# Tuning a minibinder against a Bacteroides DUF1018 protein

The target is a DUF1018 domain-containing protein from Bacteroides.

Target sequence: MKATITKPISPRQLQALQIAIQGIGISERQERLEWLSGQTGRTINSTKELTFIEANRLLSNLNDDRDRKVKDMLREEARRLVGKIYKKSFQISFLNKDYSGDNSPEDFEMNKAKINVWVRKYSGTGKNITQMDVEELRKVLGVMGKIARKEAES

Starting binder: SFDLREELSLPLEFLATTDVTLMDPIGRVAVEHMKRGGKAEEVYEVFKEVYKGADKEGRLNLEDALRVIAARAKKEGVPFDAEKFISRLRSL

Co-folded model of the target and the binder:
Amino acid sequence: MKATITKPISPRQLQALQIAIQGIGISERQERLEWLSGQTGRTINSTKELTFIEANRLLSNLNDDRDRKVKDMLREEARRLVGKIYKKSFQISFLNKDYSGDNSPEDFEMNKAKINVWVRKYSGTGKNITQMDVEELRKVLGVMGKIARKEAES
Amino acid sequence: SFDLREELSLPLEFLATTDVTLMDPIGRVAVEHMKRGGKAEEVYEVFKEVYKGADKEGRLNLEDALRVIAARAKKEGVPFDAEKFISRLRSL
Repeated sequence: MKATITKPISPRQLQALQIAIQGIGISERQERLEWLSGQTGRTINSTKELTFIEANRLLSNLNDDRDRKVKDMLREEARRLVGKIYKKSFQISFLNKDYSGDNSPEDFEMNKAKINVWVRKYSGTGKNITQMDVEELRKVLGVMGKIARKEAES
Repeated sequence: SFDLREELSLPLEFLATTDVTLMDPIGRVAVEHMKRGGKAEEVYEVFKEVYKGADKEGRLNLEDALRVIAARAKKEGVPFDAEKFISRLRSL
């Protein structure tokens, strides 16, 4: 029989795990223990019965799922804002010189390239539109809206 | 055509300093050159001369200008492979 060293769950892990489990909508003690029993493959009668390794695995899984969901939401919003920026570009004269602006696929490709030249300089980021986060994209769209409004008033 | 270098070199030098308003004239000049029987390689050679002396931001601007040329060329039925030329520029 080999000796097994089983480090118990730490107080910090216990607190973090209770918060994370509440974050997935499990707030009742019996529901929590049933969920833990399913996750560990053994009967858990108290969260303090978890090992350090079990607690780390559960925390890692819960954090990864939450982080993935948040990341996907931000990616979707960024994609939507990029589309709005490309559409707004057709209302800005310095991006549309020398063509009709009939919004062909080729017109969009030209504006994508022109927008990147402009935003690398004037955003202060050196980033292309597709490299920007949601907050950077909102700022760019806001500035483009002001330019388009000012040109319409001329 | 035999005026391509004069018509294109100065706008490309100013584009390297981030003047986005030059993208459309550059596209027009390059595509008209090719429509008149000029070679895409001749457009590339003018870009290469400016690219060698440009900083990092200027090089990105010149690459984007090649993409404008390619989109305009496609709209006008002229072959121009911007990504081939960009790859060659980056290899210099």

All structures and changes in binding described here are computed predictions, not measurements.

## Design 1: D64Y

Is D64Y predicted to improve binding to the target?

Result: No, predicted binding is far worse, and the starting binder remains the incumbent. D64, on the binder's helix 4, rests against target A113 and V117 and forms a salt bridge with R120. With tyrosine, no reliable bound arrangement emerges. Losing the negative charge beside that arginine is a likely cause.

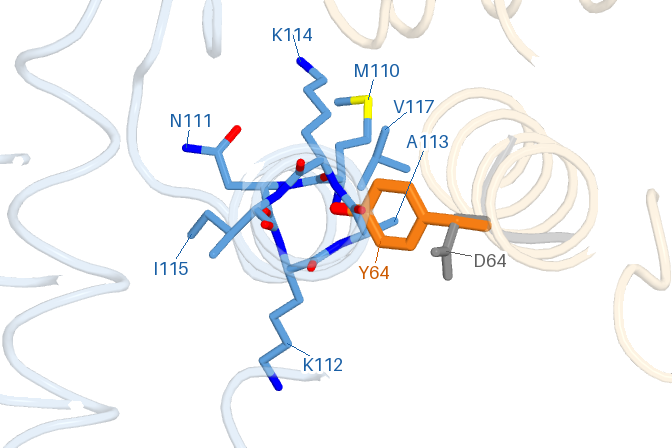
D64Y overlaid on the incumbent's pose near target A113, K114 and V117, with the old side chain gray, the new one orange and target residues blue. These views use one predicted model apiece and draw its polar contacts as dashes; some don't hold up in repeat predictions, and the text doesn't count them.

## Design 2: D24H

Is the binder expected to bind better with D24H?

Result: No, far worse. D24, on helix 2, touches target K97 and D98, hydrogen-bonds to the K97 backbone and pairs with the charge of K114. The histidine variant cannot be placed with confidence, perhaps because a ring is too bulky here.

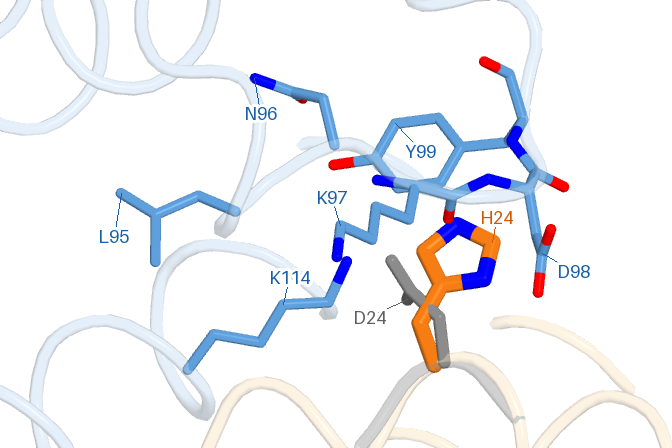
D24H overlaid on the incumbent's pose near target K97, D98 and K114.

## Design 3: T18G

True or false: T18G weakens predicted binding.

Result: False, it strengthens it, and this design becomes the incumbent. T18, in a binder loop, leans on target K121, whereas glycine only grazes K121 and V117. Binder E57 also gains contact with target R120. Glycine's flexibility may let the binder settle better, though the contacts alone do not explain the gain.

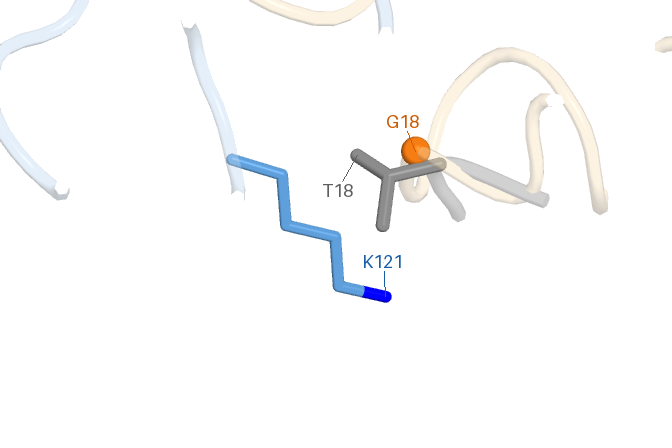
T18G beside target K121.

## Design 4: D64W

Rate D64W in the model: helps, hurts, or neutral?

Result: It hurts badly. Tryptophan leaves the binder without a dependable placement. Like tyrosine, it offers plenty of surface for target A113 and V117, but apparently cannot replace aspartate's salt bridge to R120.

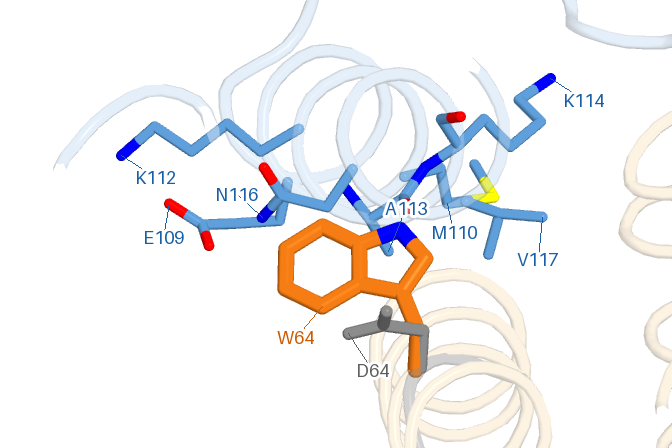
D64W overlaid on the incumbent's pose near target A113, N116 and V117.

## Design 5: L60W

With L60W, would the modelled binder hold the target more firmly?

Result: No, less firmly. L60, on helix 4, lies against target R120 and makes a backbone hydrogen bond to it. Tryptophan still touches R120, but that bond disappears, as does binder E57's contact with the arginine. The large ring may disturb how this end of the helix sits.

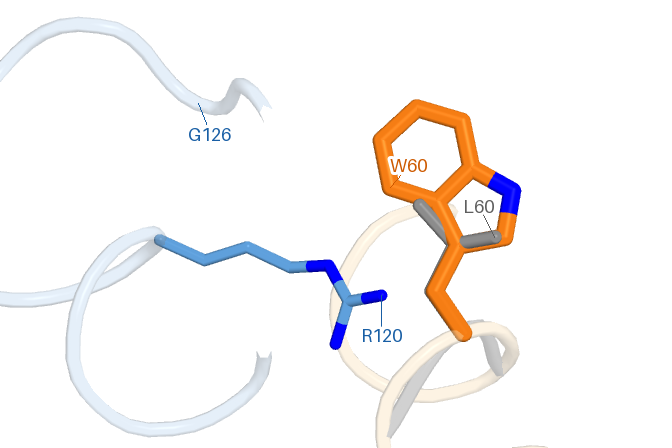
L60W beside target R120 and G126.

## Design 6: D24W

Rank D24W against the incumbent: which is predicted to bind more strongly?

Result: The incumbent, by a wide margin. Its D24 nestles against target D98 and K114, forming a salt bridge with the lysine. Tryptophan, like histidine, yields no trustworthy complex, which again suggests too little room for a ring.

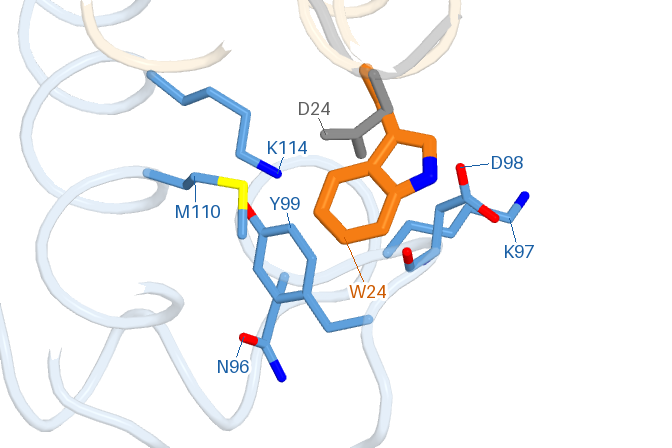
D24W overlaid on the incumbent's pose near target K97, D98 and K114.

## Design 7: E57N

Does E57N improve predicted binding?

Result: No, it is roughly neutral and is not kept. E57, on helix 4, touches target R120, while the shorter, uncharged asparagine only brushes R120 and G126. Binder D24 regains its hydrogen bond to the target's K97 backbone. The E57 contact seems dispensable, so it is unlikely to explain Design 3 or Design 5 by itself.

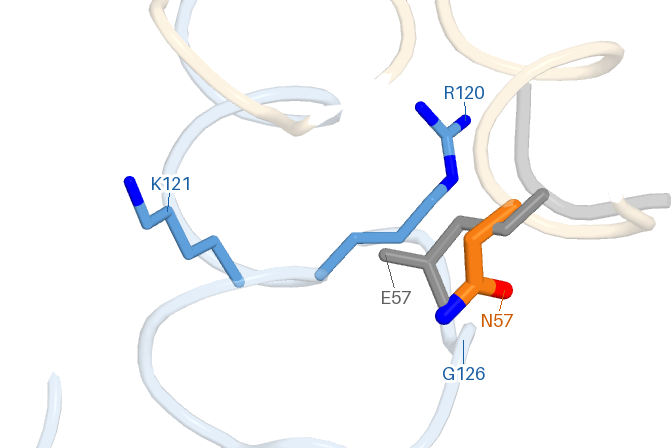
E57N near target R120, K121 and G126.

## Design 8: K75R

Does the modelled binder bind better with K75R?

Result: No, about the same, so lysine stays. K75, on helix 4, touches target E106, forms a salt bridge with D107 and hydrogen-bonds to S100. Arginine keeps the E106 and D107 contacts but drops the hydrogen bond, and binder K74 loses its salt bridge to E106. Either positive side chain appears to suit this acidic patch.

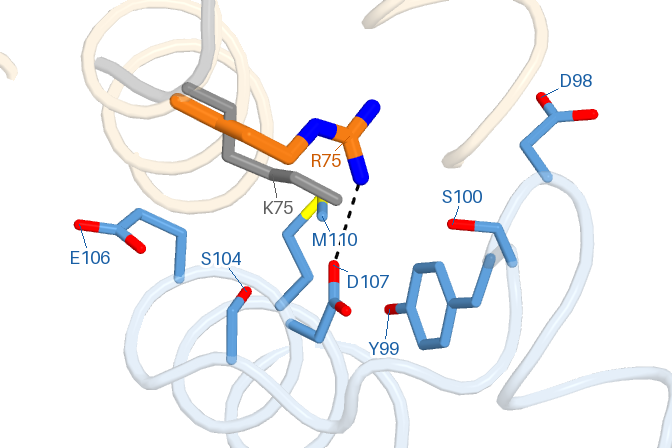
K75R near target S100, E106 and D107.

## Design 9: V68Y

True or false: V68Y is expected to make the binder weaker.

Result: False, it is predicted to be stronger, and joins T18G in the new incumbent. V68, on helix 4, reaches only target M110, while tyrosine spans M110 and K114. Binder A71 gains contact with target E109, and binder K75 now touches Y99 and hydrogen-bonds to S104, although binder M23 loses contact with V117. The ring probably covers nonpolar surface, including the lysine's carbon chain, that valine cannot reach.

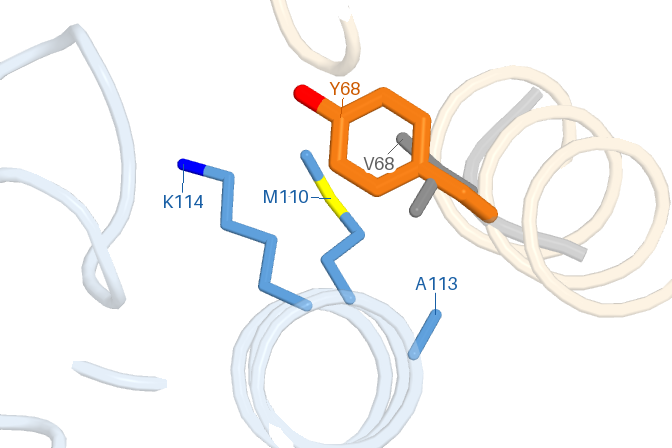
V68Y beside target M110, A113 and K114.

## Design 10: D64S

Does D64S help, hurt, or leave predicted binding unchanged?

Result: It hurts severely. Replacing the aspartate that sits against target A113, V117 and R120 again leaves the binding mode uncertain. Serine is small, so bulk cannot explain every failure here. All three replacements lack the charge that pairs with R120, making that salt bridge the likeliest requirement.

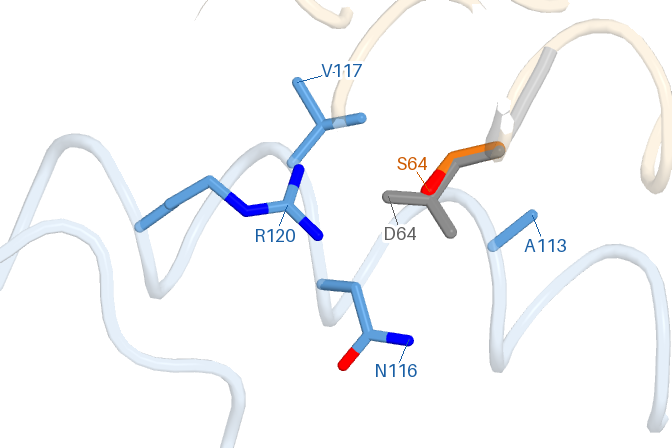
D64S overlaid on the incumbent's pose near target A113, V117 and R120.

## Design 11: L60V

Would L60V give a firmer predicted hold on the target?

Result: No, about as firm as before, and leucine stays. Both side chains rest against target R120, though with valine, binder D64 loses contact with A113. Set beside L60W, this suggests that the position accepts a modest aliphatic residue more readily than a large ring.

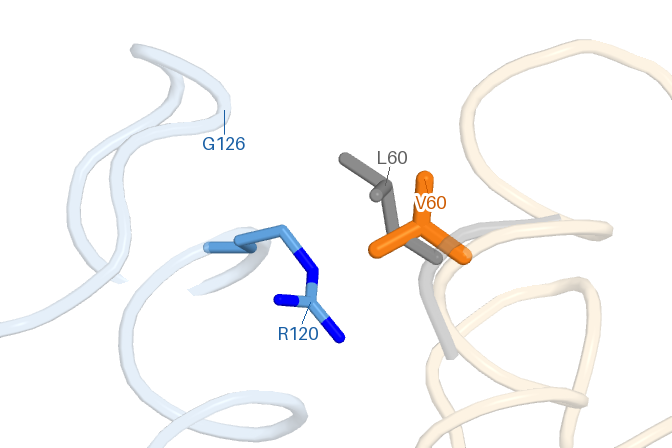
L60V beside target R120 and G126.

## Design 12: D24S

Which is predicted to bind more strongly, D24S or the incumbent?

Result: Neither; they look equivalent, and the incumbent stands. D24 pairs with target K114 but also sits close to the like charge of D98. Serine hydrogen-bonds to both. Binder Y68 and R72 gain hydrogen bonds to target D98 and Y99 respectively, while binder R28 loses its salt bridge to D98. New bonds and relief from repulsion may offset the lost charge pairs.

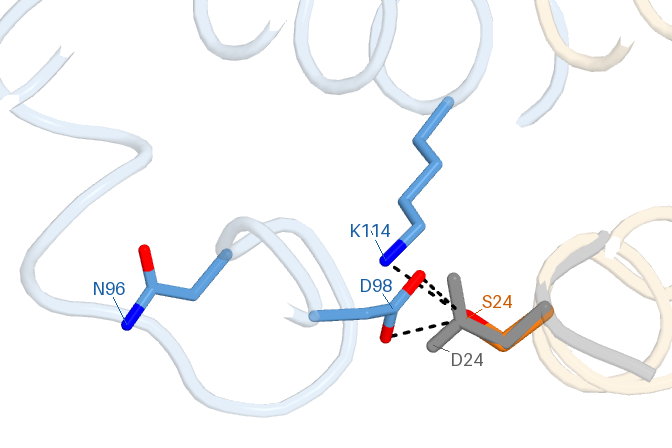
D24S near target N96, D98 and K114.

## Design 13: K75R

With Y68 now in place, does K75R improve predicted binding?

Result: No, it is again roughly neutral and is not adopted. Both side chains touch target Y99 and E106 and form a salt bridge with D107. Arginine trades lysine's hydrogen bond to S104 for one to Y99. The charge pairing appears to matter more than the particular hydrogen-bond partner.

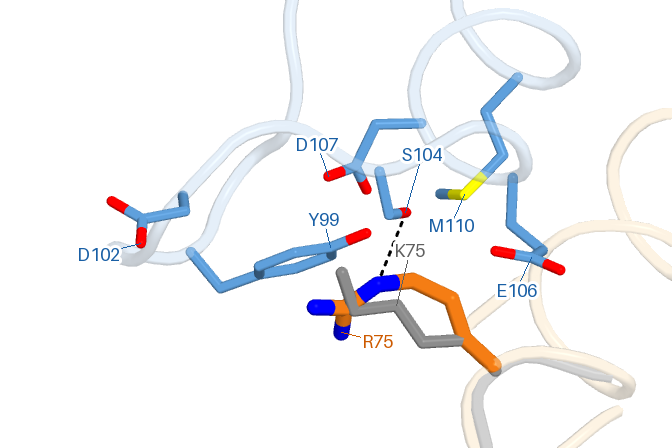
K75R near target Y99, S104, E106 and D107.

## Design 14: Y68F

Is binding expected to be better with Y68F?

Result: No, worse, so tyrosine stays. Phenylalanine keeps the contacts with target M110 and K114 and adds Y99 and A113. Binder K75, however, gives up target Y99 and S104 for a salt bridge with D102. Tyrosine's hydroxyl seems useful, but it has no hydrogen bond to the target in the incumbent, so the contacts leave the reason unclear.

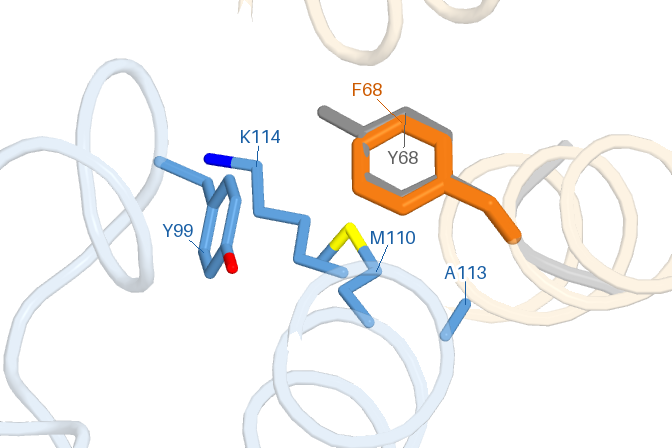
Y68F among target Y99, M110, A113 and K114.

## Design 15: D24N

True or false: D24N weakens the modelled binding.

Result: False; it barely shifts, and aspartate is retained. Asparagine stays against target D98 without repelling it, swaps the K114 salt bridge for a hydrogen bond, and bonds to the N96 backbone. Together with serine, this suggests that a compact polar side chain is enough here.

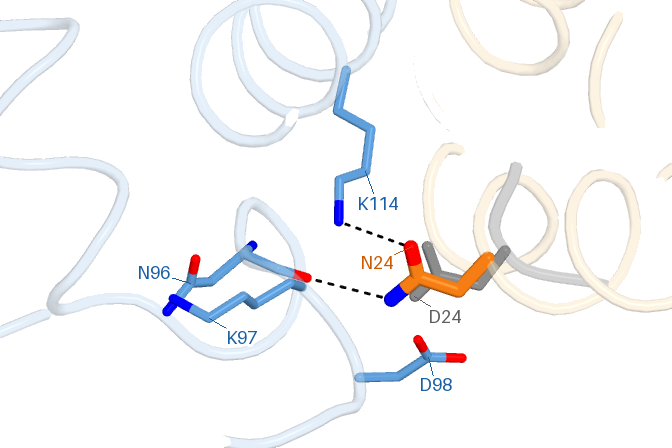
D24N near target N96, D98 and K114.

## Design 16: R28H

Rate R28H for predicted binding: helpful, harmful, or neutral?

Result: Neutral, and the incumbent stands. R28, on helix 2, forms a salt bridge with target D98, whereas histidine makes no lasting contact. The bridge probably contributes little, perhaps because binder R72 also pairs with D98 in the incumbent.

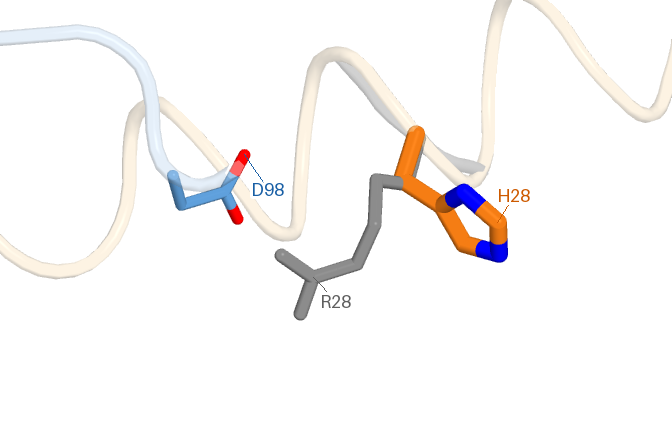
R28H near target D98.

## What does this target want from a binder?

The best design carries T18G and V68Y. It is predicted to bind far better than the starting binder, with a confidently modelled interface.

Final binder: SFDLREELSLPLEFLATGDVTLMDPIGRVAVEHMKRGGKAEEVYEVFKEVYKGADKEGRLNLEDALRYIAARAKKEGVPFDAEKFISRLRSL

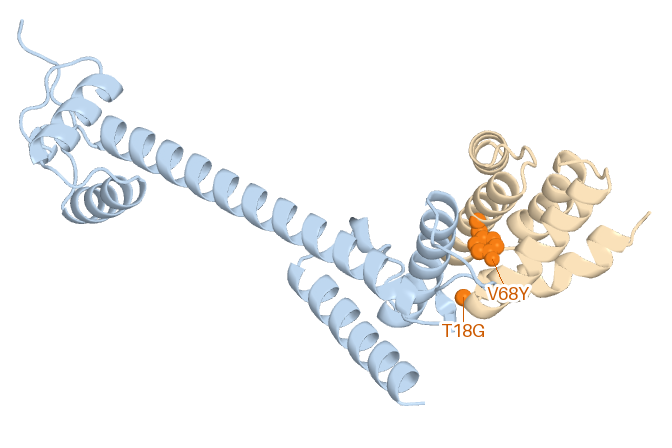
The final complex, with the target pale blue, the binder pale orange and the side chains that differ from the start as orange spheres.

The predictions favor aspartate at binder position 64, paired with target R120, and tyrosine at 68, lying across target M110 and K114. They prefer glycine to threonine at loop position 18. Position 24 accepts a compact polar residue (aspartate, serine or asparagine), position 60 leucine or valine, and position 75 lysine or arginine facing target E106 and D107. The contacts from binder E57 and R28 look expendable.

Binder V20 and M23 cover the target surface around F94, A113, K114 and V117, while binder N61, A71, R72 and K74 add contacts along helix 4. None of these is mutated here, so their preferences remain untested.

The predictions argue against removing the charge at 64, placing bulky rings at 24 or 60, and dropping the tyrosine hydroxyl at 68.